# Side-chain replacements in a nanobody designed against an N-acetyltransferase

Target, an N-acetyltransferase from Actinomycetes: MSVSVREAPERKRFEVLVDDQVVGFAVYHVEDGRGAIPHTEVDPAHGGRGLASELVHTVLERARQREELILPYCPFVAAYIRKHSEYLDLVPIEERDTFGLSAVS

Starting nanobody, numbered sequentially along the chain: DVQLVESGGGLVQPGGSLRLSCAYSGSISKVFIVDWYRQAPGKERELVAGILYDERTGADSTNYADSVKGRFTISRDSAKNTVYLQMNSLKPEDTAVYYCNAILRARGRLGEYWGQGTQVTVSS

Folding the sequences together gives this model.
């Protein structure tokens, strides 16, 4: 059993695969020079395996590597950042209140 | 079982128009993303256009390959379980087999599905 995450920039998303089959995705749109992440979905049959966290981790790491700020409209992504404050720097300061991230330091 | 069926391909002269349809069926509870791809002989399959519903705005979000922007339009009719690709100002370079691809949930499972393709030929 293999797990991988692939970036599909021309498709405006990241995909998570189990044994080479797509089982989840995170939409990633560049809007005004920032990566908007409005939706994340993982097959419920693969729930409880940390796939959504692995997907989001990969998305945020790639954004950091590209020095691209992000807008975590997806509640799961915002919650992930709340728990992993090392990614807070990816969220523009002026947008942090919008995503419930102002109390995280 | 999930099926994606493309239709609407054919032979058309340069400057002409075609509308492709991708009809999806099966025990589908939600369609997240539908994309159109194309593959010309001897070339890799390439993304042409994509559509998804953006819950933030309450409207569809669309994207297009640079080579088709301004000429092609993707749209969705959820009541008919169909996504359309309107292709205007067609060029010989648009000649390809066009494939529908969807990420959707069916029978409680999320998966990616492909149609079998429809040929578009742009020739004088």

All structures and binding outcomes described here were predicted by computation, and none was measured in an experiment.

## CDR3 and CDR2 side chains facing the target

Round 1 combined I103T and R109Y in CDR3, and the variant was predicted to bind far worse than the starting design, which remained the template for further replacements. Binder I103 had rested against target R13 and F25, while binder R109 had formed a salt bridge with target D43 and touched A45. The variant could not be placed reliably on the target. Lost hydrophobic bulk or lost charge could have been responsible, but the two were not separated.

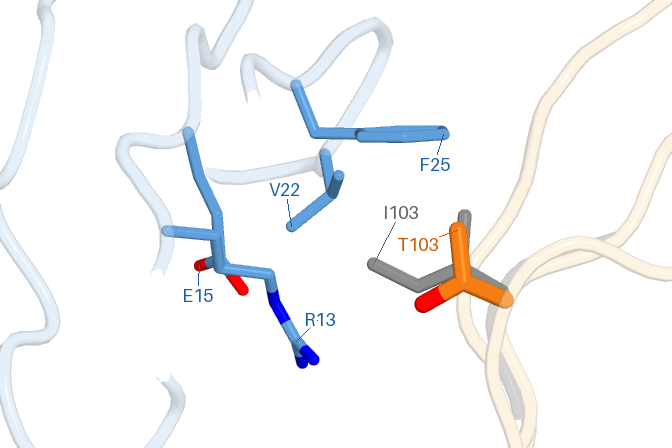
I103T, with the variant overlaid on the earlier pose, showing the old side chain in gray, the new one in orange and target R13, E15, V22 and F25 in blue. Throughout, dashed lines are the polar contacts of just the one model drawn; a bond that most other predictions lack is treated as absent in the text.

In round 2, L52Y in CDR2 improved the modelled interface. Both leucine and tyrosine lay against V27 on a target strand, so the partner did not change. The broader aromatic ring may have covered this hydrophobic spot more fully. The template now included Y52.

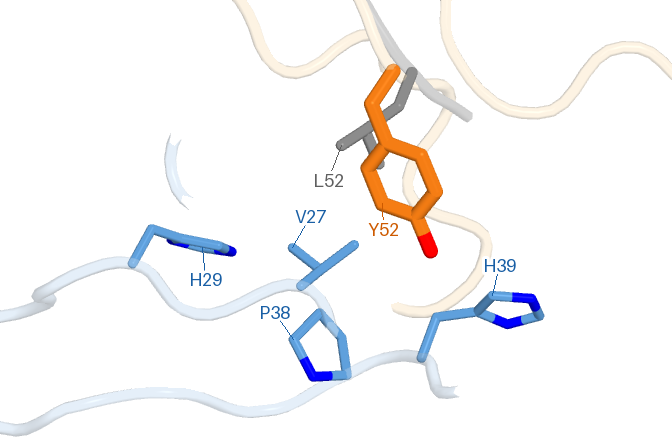
L52Y beside target V27, H29, P38 and H39.

## CDR1, CDR3 and the surface around target F25

Round 3 paired I33F in CDR1 with E55K in CDR2, and computed binding went up. Binder F33 kept the isoleucine's contacts with target R13 and F25, both of which offer flat faces suited to a ring. Binder K55 grazed target H39, whereas the glutamate had lacked a regular partner. A backbone hydrogen bond appeared between binder T62 and target K12, and another disappeared between binder L110 and target D43. Neither replacement could be credited alone, and both entered the template.

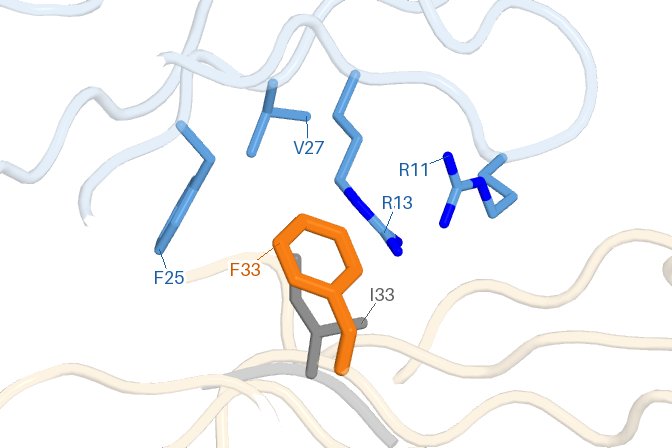
I33F with target R11, R13, F25 and V27.

K30R in CDR1, tested in round 4, left predicted binding essentially unchanged. Neither basic side chain engaged the target consistently, which probably explained the tolerance. Elsewhere, binder L110 shifted from target V23 to G24, and binder Y52 lost a hydrogen bond that it made to target H29 in the template. K30 was retained.

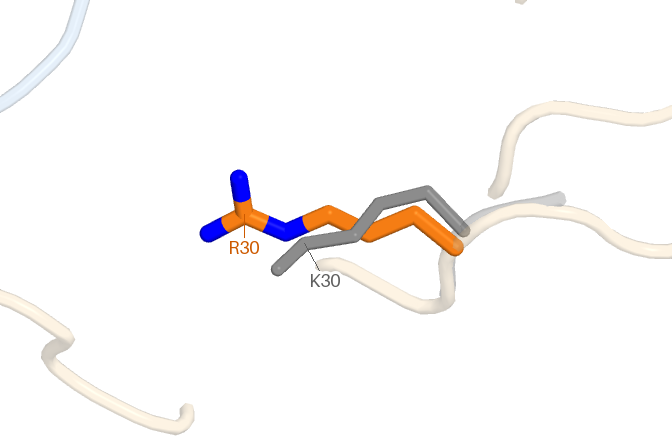
K30R, with no target residue near enough to be drawn.

Round 5 introduced L110A in CDR3, and the modelled interface deteriorated sharply. The leucine had nestled among target V23, F25, E41 and D43, whereas alanine only skimmed target V22, V23, E41 and D43. Binder R109 also lost target A45, and a new contact between binder F32 and target H39 did not compensate. A methyl group was apparently too small to fill this site, and the template kept L110.

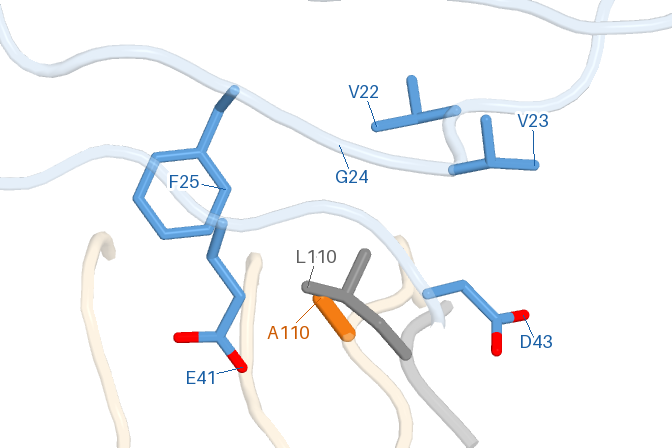
L110A among target V22, V23, G24, F25, E41 and D43.

The predicted effect of F33E in round 6 was strongly negative. The phenylalanine had lain against target R13 and F25, but no dependable binding arrangement emerged with glutamate. Although a carboxylate could in principle pair with target R13, that arginine already formed a salt bridge with binder D35. Losing the ring and burying a charge beside target F25 were plausible costs, and F33 stayed.

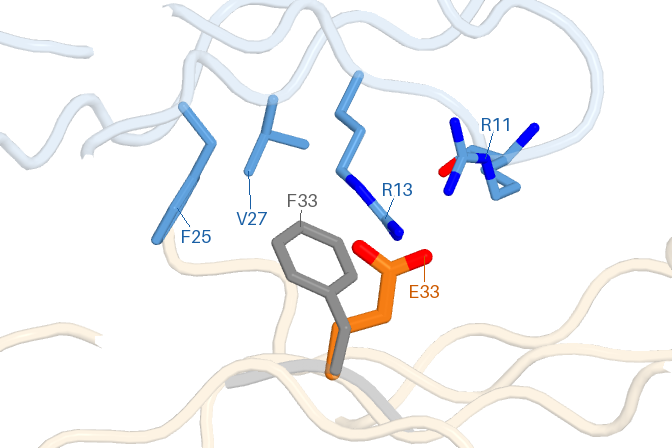
F33E superimposed on the earlier pose, with target R11, R13, F25 and V27.

With R107S in round 7, computed binding held level. Neither arginine nor serine at this CDR3 position had a lasting partner on the target, suggesting that its length and charge mattered little. The replacement was not carried forward.

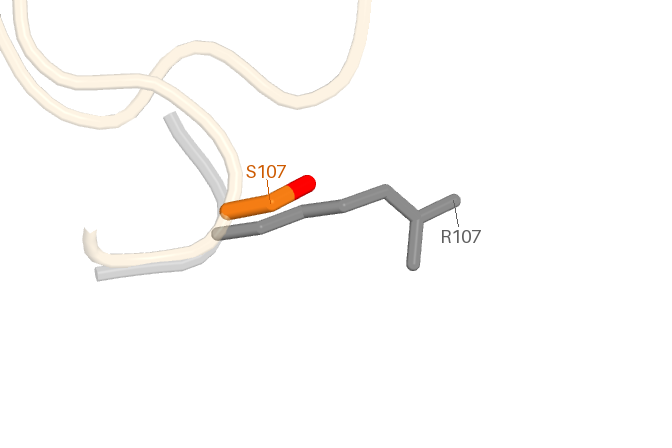
R107S, with no target residue within drawing range.

Round 8 tested V34T in CDR1, and the predicted effect was neutral. Threonine resembles valine in shape, and neither made persistent contact with the target. The neighboring binder D35 gained a contact with target R11 without evident benefit, and the template was unchanged.

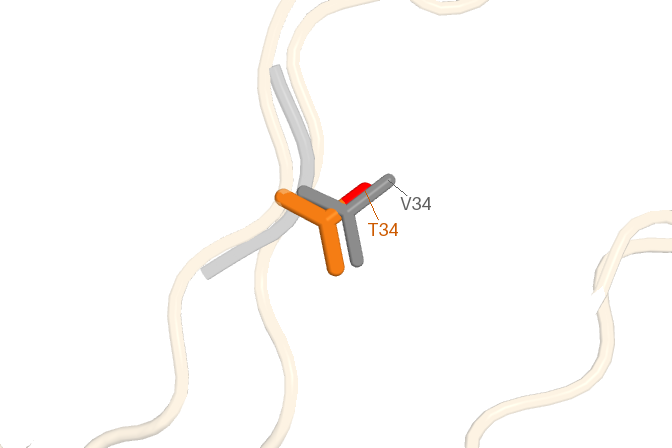
V34T, with no target residue close enough to appear.

In round 9, the F32L variant was predicted to bind worse. In CDR1, the phenylalanine had spanned target F25 and E41, whereas leucine reached only F25. Binder I103 also lost its contact with target F25. Gains elsewhere, including a salt bridge from binder E112 to target R6, did not offset the change. The ring's greater reach seemed useful here, and F32 was kept.

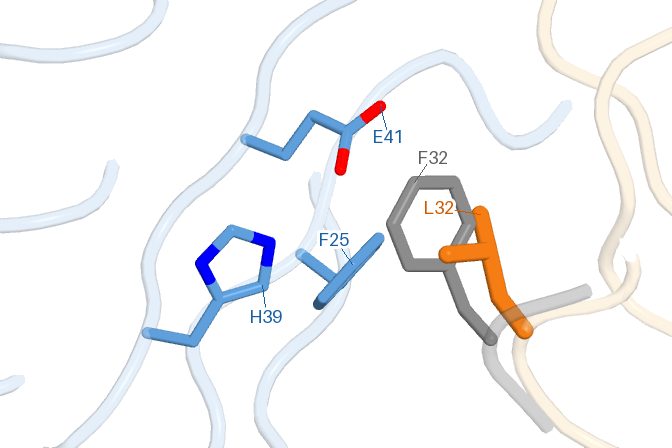
F32L next to target F25, H39 and E41.

## The target's strands and the loop at D43

Y52F, in round 10, made no appreciable difference to computed binding. In the template, binder Y52 leaned on target K12 and V27 and hydrogen-bonded to target H29. Phenylalanine preserved the packing without the hydrogen bond, which suggested that the ring mattered more than the hydroxyl. Y52 remained in place.

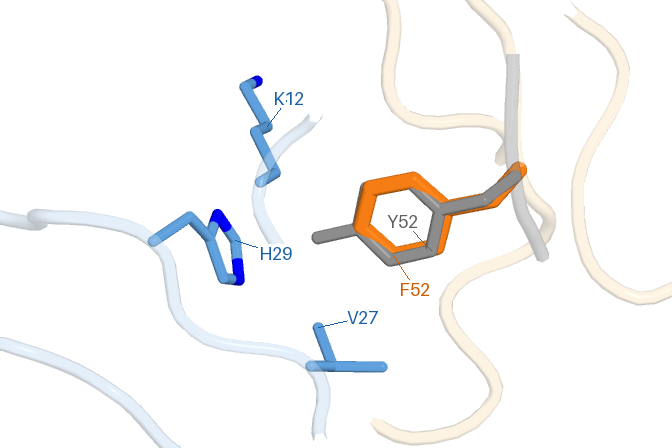
Y52F with target K12, V27 and H29.

Round 11 combined F33L in CDR1 with E112L in CDR3, and computed binding went down steeply. Binder F33 had contacted target R13 and F25, and binder E112 had rested on target V22. The variant's position on the target was too uncertain for new contacts to be assigned. A preference for a ring at position 33 would fit rounds 3 and 6, but E112L could also have caused the decline. Neither replacement was adopted.

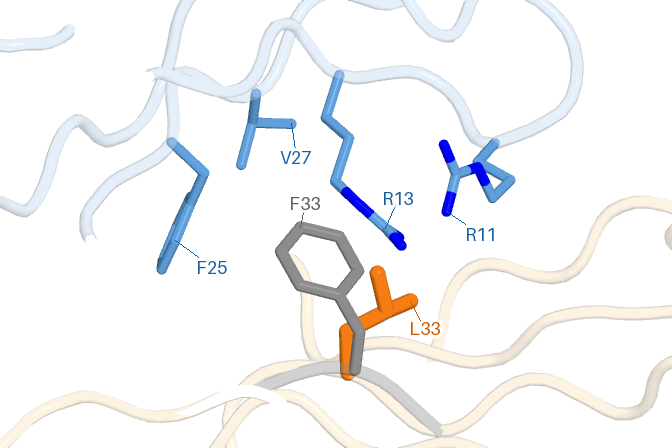
F33L overlaid on the earlier pose, with target R11, R13, F25 and V27.

R109H and G111F were made together in CDR3 in round 12, and the modelled interface deteriorated. Binder H109 touched target D43 and hydrogen-bonded to it, but lacked the arginine's salt bridge and its contact with target A45. Binder G111 had brushed target V22, while the much larger phenylalanine found no stable partner. Added contacts from binder F33 and L110 did not make up the difference. Either weaker charge pairing or the loss of glycine's flexibility may have contributed, and the template kept both original residues.

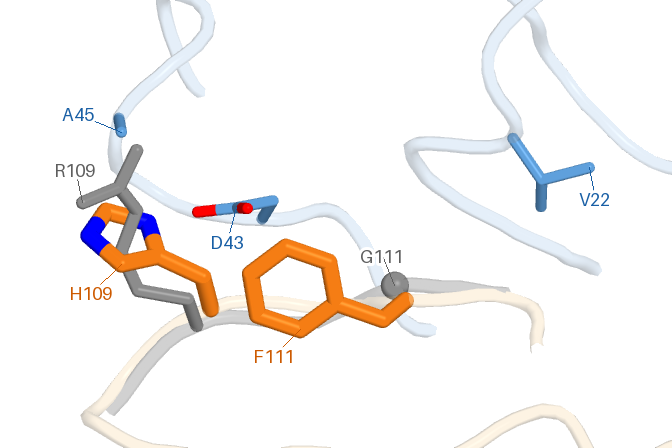
R109H and G111F near target V22, D43 and A45.

Round 13 tested L110D, and the predicted effect was severely negative. The leucine had contacted target V23, F25, E41 and D43, while the aspartate variant yielded no trustworthy complex. In the same pose, a carboxylate would have faced both nonpolar and acidic side chains. Together with L110A, this pointed to a need for hydrophobic bulk, and L110 was retained.

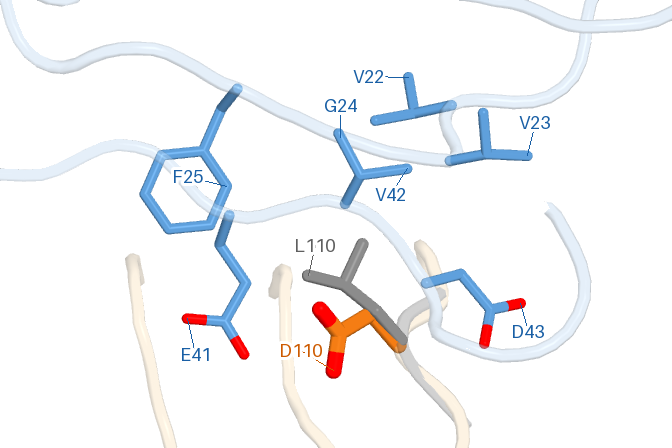
L110D superimposed on the earlier pose, with target V22, V23, G24, F25, E41, V42 and D43.

After R105N in round 14, the nanobody was predicted to bind about as well as the template. This CDR3 arginine had formed a salt bridge with target E41, which asparagine only just reached. The bridge apparently added little, perhaps because the cost of shedding water offset the attraction. R105 stayed in the template.

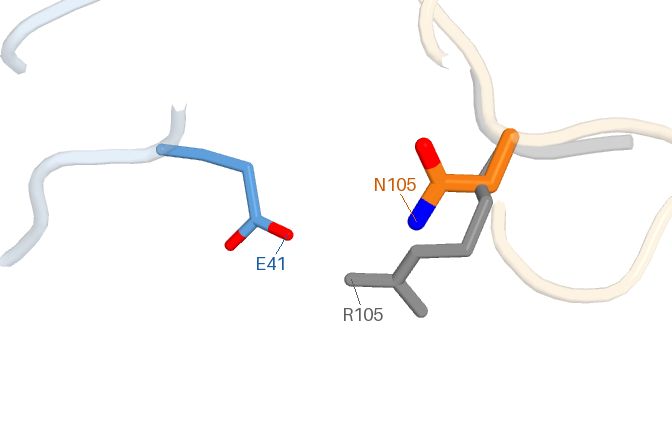
R105N opposite target E41.

In round 15, Y52N lowered computed binding. The tyrosine's contacts with target K12, V27 and H29 disappeared, and the short, polar asparagine established no lasting ones of its own. Across leucine, tyrosine, phenylalanine and asparagine, the simplest inference was that this CDR2 site favored an aromatic ring. Y52 was kept.

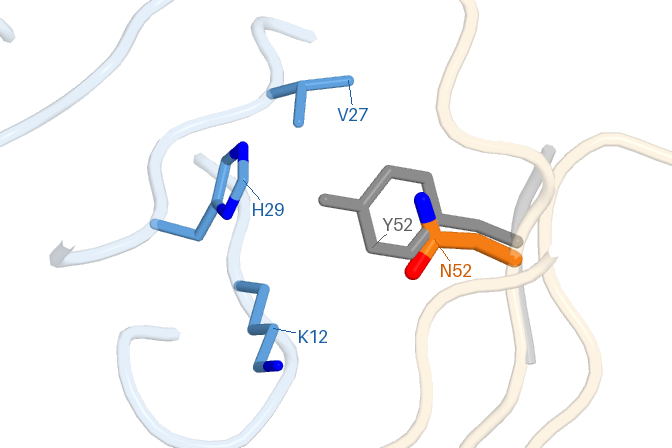
Y52N alongside target K12, V27 and H29.

## The base and tip of CDR3

Round 16 introduced N101Y, and the predicted effect was positive. Asparagine had made only glancing contact with target R13, while tyrosine extended similarly light contact to target E15 and V22. Further along the loop, binder L110 gained a contact with target G24 and recovered its backbone hydrogen bond to target D43, and binder E112 hydrogen-bonded to the backbone of target V22. The tyrosine may therefore have helped indirectly, by seating CDR3 more closely. This variant became the template.

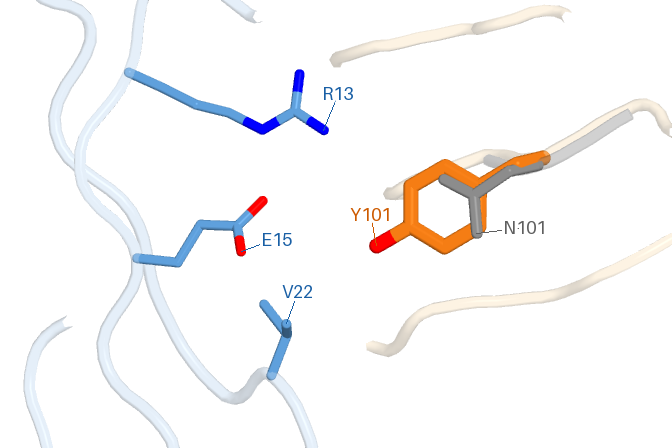
N101Y with target R13, E15 and V22.

With G108P in round 17, the modelled interface deteriorated greatly. The glycine had lightly touched target D43 and P44, whereas proline held no regular contact. Binder L110 lost target G24, and binder Y52 gained packing against target H29. These small shifts hardly explained so large a decline, although proline may have excluded a backbone shape open to glycine. G108 was retained.

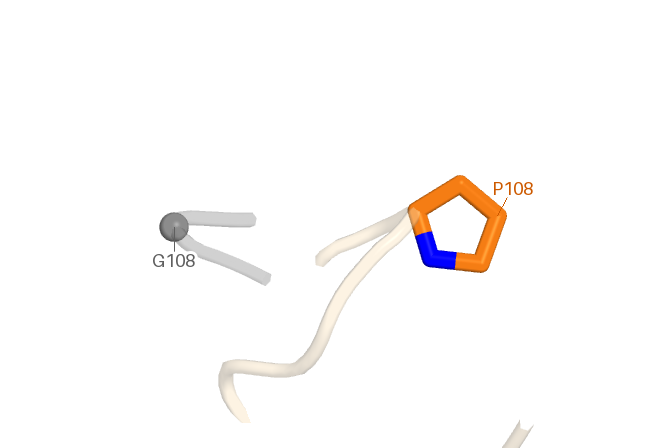
G108P, with the earlier binder overlaid on the new pose and no target residue near enough to be drawn.

## The interface as a whole

The best design was the round 16 template, which carried I33F, L52Y, E55K and N101Y and was predicted to bind far better than the starting nanobody, with a confidently modelled interface.

Its sequence was: DVQLVESGGGLVQPGGSLRLSCAYSGSISKVFFVDWYRQAPGKERELVAGIYYDKRTGADSTNYADSVKGRFTISRDSAKNTVYLQMNSLKPEDTAVYYCYAILRARGRLGEYWGQGTQVTVSS

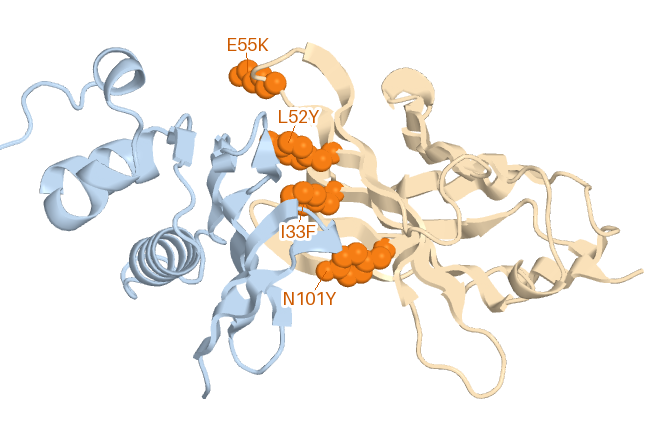
The final complex, with the target in pale blue, the binder in pale orange and the side chains that differ from the start as orange spheres.

The predictions favored large hydrophobic side chains around target F25: an aromatic ring at binder position 32, probably another at 33, and leucine at 110. They also favored tyrosine or phenylalanine at binder position 52 against target V27, and tyrosine at 101 near target R13, E15 and V22. Binder I103 against target R13 and F25, and binder R109 opposite target D43, appeared worth keeping, although they were changed only in paired replacements. Salt bridges from binder D35 to target R13 and from binder R56 to target E31 persisted but were not tested, as did framework contacts around target R11.

The models disfavored acidic residues at binder positions 33 and 110, smaller nonaromatic side chains at 32, 52 and 110, and proline at 108. They were indifferent to the replacements tried at 30, 34, 105 and 107. Overall, predicted binding depended more on well-fitted nonpolar and aromatic surfaces than on the binder's Y52 hydroxyl or R105 salt bridge.